Designing a minibinder for a DUF86 domain-containing protein

How does a small protein hold on to a helical surface where acidic and basic side chains lie among nonpolar ones? Covering a nonpolar patch is usually favorable, but a charged group that loses its water needs a partner in return. That is the problem posed by our target, a DUF86 domain-containing protein from Candidatus Marsarchaeota group 2.

Here is the target: MSEEEFWSCYSEIEEAAHSSFEEFASSDKLLDKALEGIRGCLRVTEGEAKRLAERMGLDVNGNIIELSWVLAKARVISPKLLDDLEDVYAISQKGADRLTVYSALIRSMEVIEALWSSVRSQLNEPTHR

And here is the starting binder, 63 residues long: ERYKYDLSSFNDIELRILHKRLKILAENTEDDEELDEIIDAMRAAYREIRKRGMFVFEFLDDN

The predicted pose of the binder on its target:
């Protein structure tokens, strides 16, 4: 059930984002929750994006980043999301420090949700009969 | 060709302006071949931004 899994991962990010910086800075559990939430959302969205790309006859090789470029070239998602998503992905890879992660949580949630909604909207096309 | 730039010659401000312009162009372009070229240029600009240790999220930069 990909939608339940997505929102479960999303809520982990939201919980971390609602903590104060002082709480976040002192809690490895909150940092892990934020990173695991981002990674989980991206993983579930990647699965759905692969399904969409396959249905459209597009290249399905690669991670969510490569898929997002393929989908943007096909006009499925807004090109404005591409580089914001790249930042979200980079932050999730443990390359960024704790302040960077915390500062980016709200924007990361916005980008992740926009990408998810774009992919799900296309997968749920209303007019196949 | 029309969206190929010598990015290493751009300073940080010029690079960010180019990147923002490319995003606007990509949203407004109706030609599919041109869109492909703009998106490829966006990828190159992003790689240069990250190579300099910067993020697209400008709020992470000091003013």

Every structure and binding outcome here is computed rather than measured. Each step edits the running best and is compared with it.

We begin with I24D and V56A, which together are predicted to improve binding. In the binder's first helix, Ile24 has no stable partner, whereas Asp24 forms a salt bridge with target Lys80. In a binder loop, Ala56 gives up valine's packing against target Asp87 but keeps the backbone hydrogen bond to it. The new charge pair plausibly helps, though we cannot separate the edits. Both are carried forward.

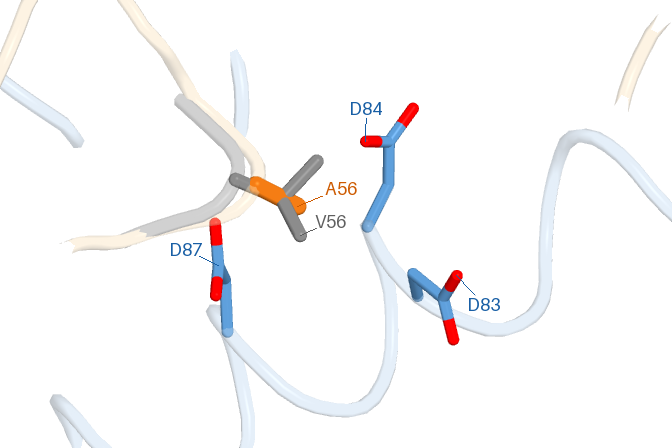
V56A near target Asp83, Asp84 and Asp87, with the old side chain gray, the new one orange and target residues blue. Only one of the repeated predictions is pictured each time, with dashes for its possible hydrogen bonds; the discussion ignores those that don't recur across predictions.

Next come D36S and I39V in the second helix, and predicted affinity is about unchanged. Serine rests against target Lys73 as aspartate does. Valine loses isoleucine's contact with target Ala72 but still reaches Trp69 and Lys73, which apparently suffices. Neither edit is kept.

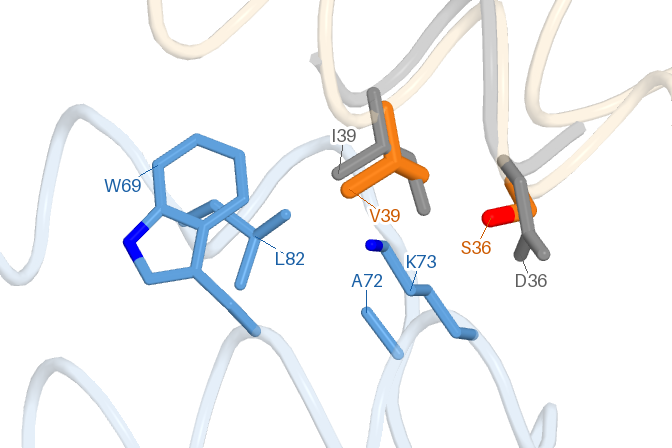
I39V and D36S with target Trp69, Ala72, Lys73 and Leu82.

With I39D alone, the design is predicted to bind far worse. No reliable bound arrangement emerges, so we can only reason from the old contacts. Isoleucine lies against target Trp69, Ala72 and Lys73, and a carboxylate probably pays dearly to shed water in that largely nonpolar niche.

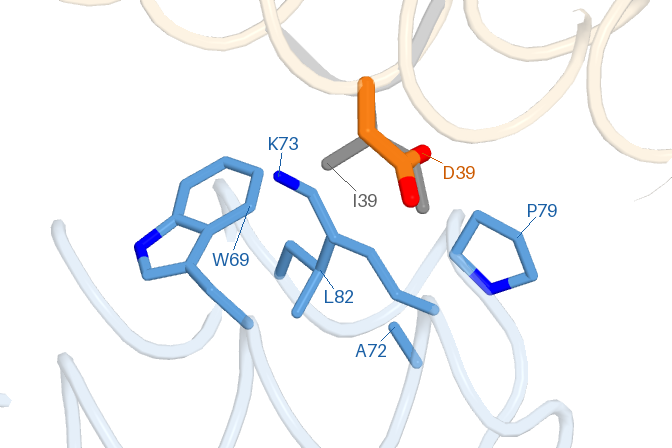
I39D laid onto the earlier design's pose, near target Trp69, Ala72 and Lys73.

The pair I39R and M42G underperforms badly in silico. Again the binder cannot be placed with confidence. Arginine brings charge to the same niche, while glycine removes methionine's contact with target Pro79 and may loosen the second helix. Either could be responsible.

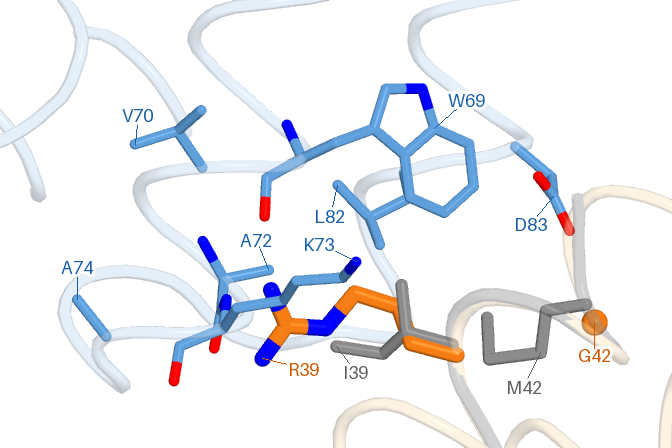
I39R and M42G laid onto the earlier design's pose, near target Trp69, Lys73 and Leu82.

Now take D31Q and D36E, which make little difference to predicted binding. Binder loop residue 31 only grazes target Arg75 in either form, and Glu36 leans on target Lys73 just as the shorter aspartate does. The running best stands.

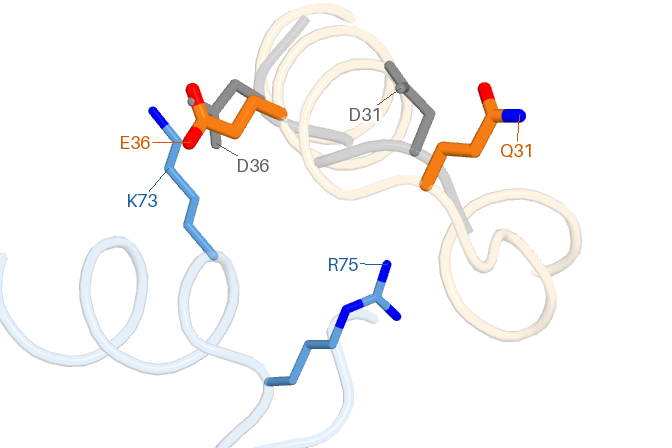
D36E and D31Q beside target Lys73 and Arg75.

With Y46L, in the second helix, predicted affinity decreases sharply. Tyrosine lies against target Asp83 and Glu86 and hydrogen bonds to Asp87, including its backbone. Leucine preserves the packing and reaches target Trp69, but its side chain cannot hydrogen bond. Binder Phe59 also leaves target Ala104 and Arg107. A new salt bridge from binder Lys23 to target Asp83 does not compensate, suggesting that tyrosine anchors this region.

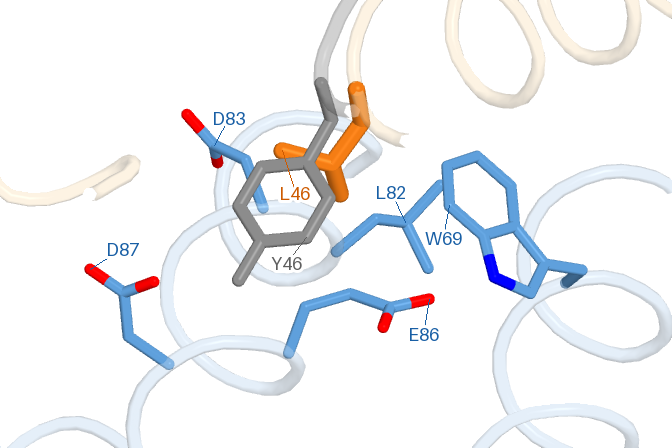
Y46L among target Trp69, Asp83, Glu86 and Asp87.

The next step, H19S in the first helix, outperforms the running best in silico. Serine retains histidine's hydrogen bond to target Asp83 without pressing against it. Binder Lys23 now forms a salt bridge with that aspartate, and binder Met42 reaches target Leu82. Perhaps the smaller side chain makes room for the lysine. We keep Ser19.

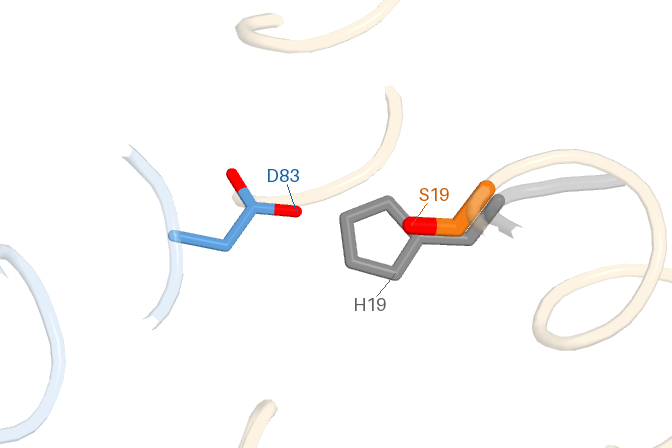
H19S beside target Asp83.

Combining I39Y with A56L is predicted to impair binding severely. Tyrosine keeps isoleucine's partners and adds hydrogen bonds to the backbone of target Ala72 and Lys73, while leucine repeats alanine's contacts. Although salt bridges appear elsewhere, binder Glu30 and Asp32 lose their bonds to target Arg75, and binder Leu35 leaves target Lys73. Added bulk may be disturbing the neighboring fit.

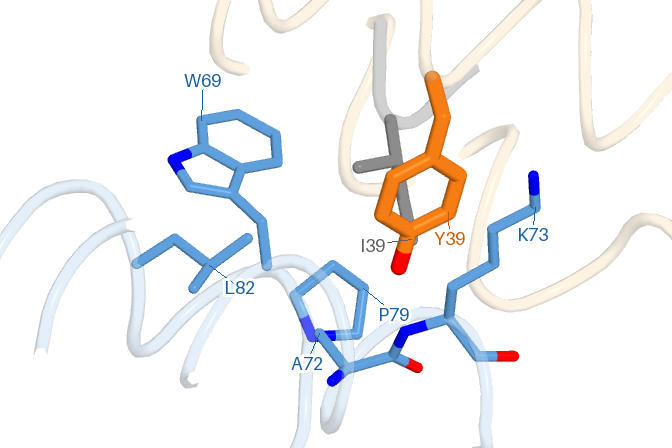
I39Y with target Trp69, Ala72 and Lys73.

At the same positions, I39V and A56H give a design predicted to bind worse. Valine trades target Ala72 for Leu82, and histidine adds a hydrogen bond to target Asp84, but the salt bridge between binder Arg43 and target Glu66 disappears. Since Val39 is tolerated in an earlier pairing, suspicion falls on histidine, though no variant tests it alone.

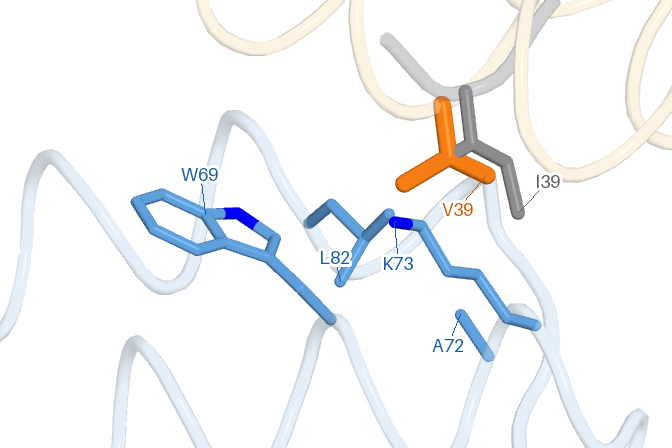
I39V with target Trp69, Ala72, Lys73 and Leu82.

When R50K joins L60T, predicted affinity decreases. Lys50, in the binder's second helix, gains a salt bridge to target Asp87. In its third helix, however, Thr60 loses leucine's contact with target Thr100, and binder Phe59 parts from target Arg107. The lost packing may outweigh the new charge pair.

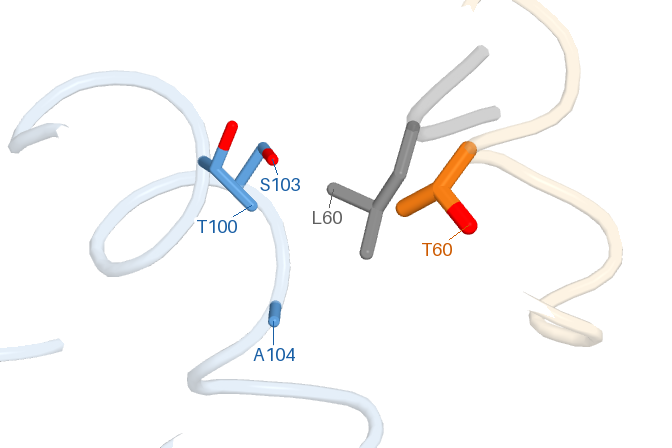
L60T near target Thr100, Ser103 and Ala104.

I39L with F59W performs about like the running best in silico. Leucine meets the same target residues as isoleucine, as suits their similar size and chemistry. Tryptophan stays against target Arg107 and exchanges contact with Ala104 for a hydrogen bond to the backbone of target Ser103. We keep neither.

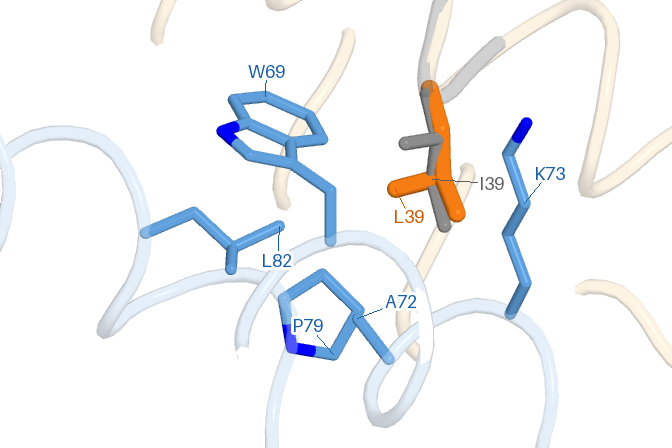
I39L with target Trp69, Ala72 and Lys73.

E27Q and Y46K together are predicted to impair binding greatly. In the binder's first helix, Gln27 still hydrogen bonds to target Ser78 but loses Pro79. Binder Lys46 forms a salt bridge with target Asp87, replacing tyrosine's hydrogen bonds there, while binder Arg43 ends up near the like charge of target Lys73. Complementary charge seems a poor substitute for the tyrosine, although Gln27 may contribute.

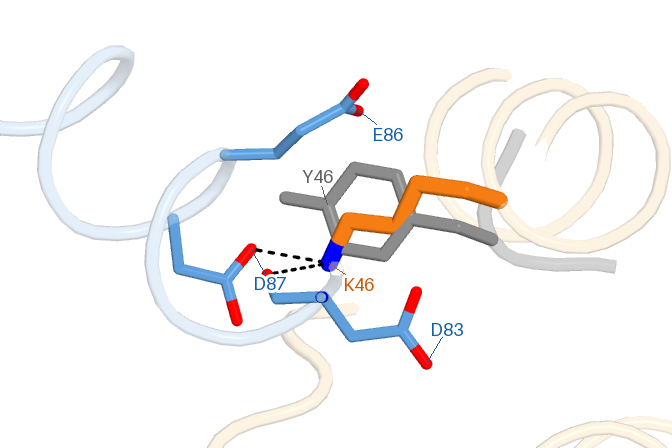
Y46K among target Asp83, Glu86 and Asp87.

With L35V and F57V, the design is predicted to bind far worse. In the second helix, leucine's packing against target Lys73 and Arg75 dwindles to a glancing touch on Arg75. In the loop, phenylalanine spans target Asp84, Asp87, Val88, Ala104, Arg107 and Val111, whereas valine packs only against Asp83, keeping the backbone bond to Asp87. The binder shifts, and its Ser19 and Asp24 lose their bonds. Shrinking both side chains probably removes too much support.

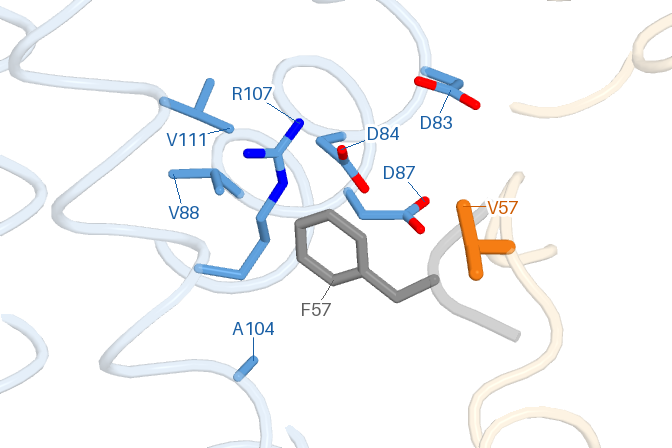
F57V near target Asp83, Asp87, Val88 and Arg107.

For M42Q with F57I, predicted affinity increases. Glutamine stays against target Trp69 and replaces methionine's other packing with hydrogen bonds to target Asp83 and the backbone of Pro79. Isoleucine covers less than phenylalanine but retains target Asp84, Asp87 and Arg107, along with the backbone bond. An aromatic ring therefore seems dispensable here, though we cannot say which edit brings the gain. Both enter the running best.

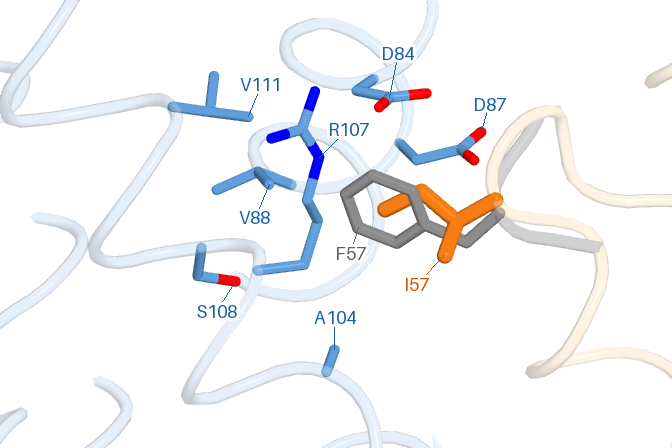
F57I near target Asp84, Asp87, Val88 and Arg107.

The loop edits E30M and D31H leave predicted binding much as it is. Met30 loses the binder's backbone hydrogen bond to target Arg75 at that position, and both new residues merely brush the arginine. That bond appears expendable in this setting, but the edits are not retained.

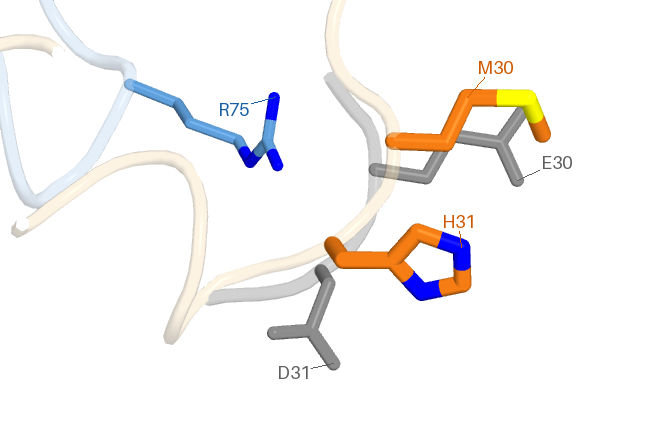
E30M and D31H beside target Arg75.

R50H has no appreciable effect on predicted affinity. The binder's arginine sits near the positive charge of target Lys94, while histidine makes only faint contact there. Any repulsion relieved is presumably weak, and arginine stays.

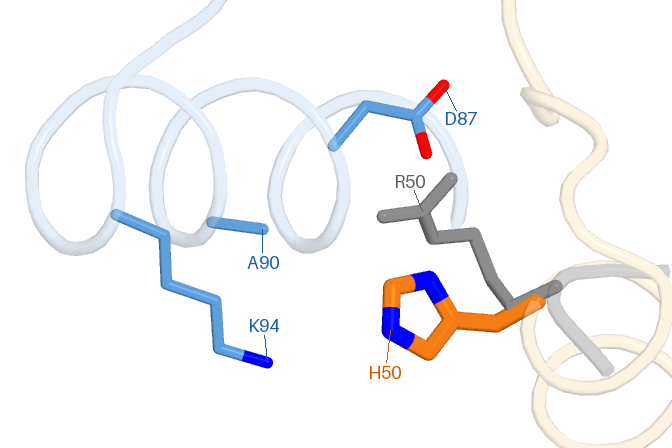
R50H near target Asp87, Ala90 and Lys94.

I13R and K23R, both in the first helix, come out roughly level with the running best in silico. Binder position 13 has no lasting target contact either way. Binder Arg23 does what lysine does, lying against target Lys80 and pairing with Asp83. Neither edit is adopted.

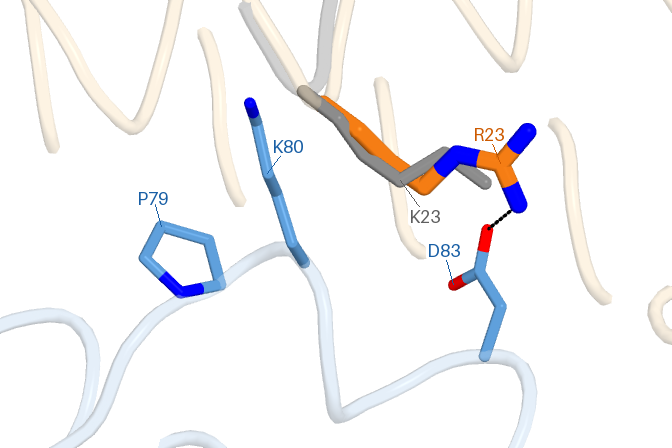
K23R with target Pro79, Lys80 and Asp83.

The best design overall thus carries H19S, I24D, M42Q, V56A and F57I. It is predicted to bind far better than the start, with a confidently modelled interface.

Its sequence is: ERYKYDLSSFNDIELRILSKRLKDLAENTEDDEELDEIIDAQRAAYREIRKRGMFAIEFLDDN

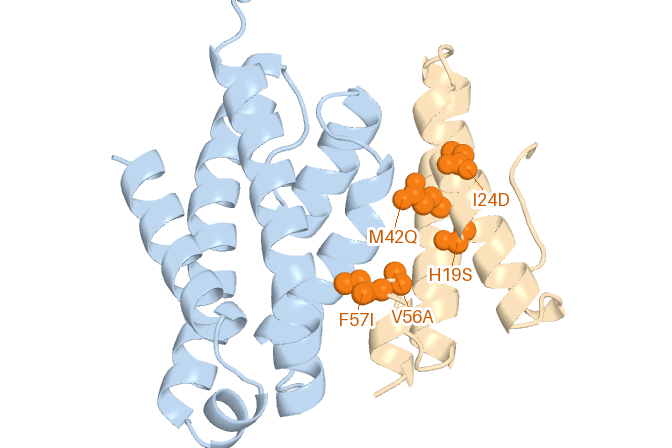
The final complex, with the target pale blue, the binder pale orange and side chains that differ from the start as orange spheres.

So what does this target want? Along the binder's second helix, the predictions favor a medium-sized aliphatic residue at 39, facing target Trp69, Ala72 and Lys73. Isoleucine serves, and leucine and valine appear tolerated. At 46 they favor tyrosine, which combines packing with hydrogen bonds to target Asp87.

Around these, they favor well-placed polar partners: a small serine at 19, a positive residue at 23 and glutamine at 42, all meeting target Asp83, plus aspartate at 24 opposite target Lys80. In the loop whose backbone holds target Asp87, they favor alanine at 56 and a substantial nonpolar residue at 57. Remember that the choices at 24, 42, 56 and 57 rest on paired edits.

The predictions argue most directly against aspartate at binder position 39 and leucine at 46. Paired edits also caution against arginine or tyrosine at 39, glycine at 42, lysine at 46, bulk at 56, valine at 57, and shortening the leucines at 35 and 60. Throughout, they favor adding polar bonds in ways that leave the surrounding fit largely intact.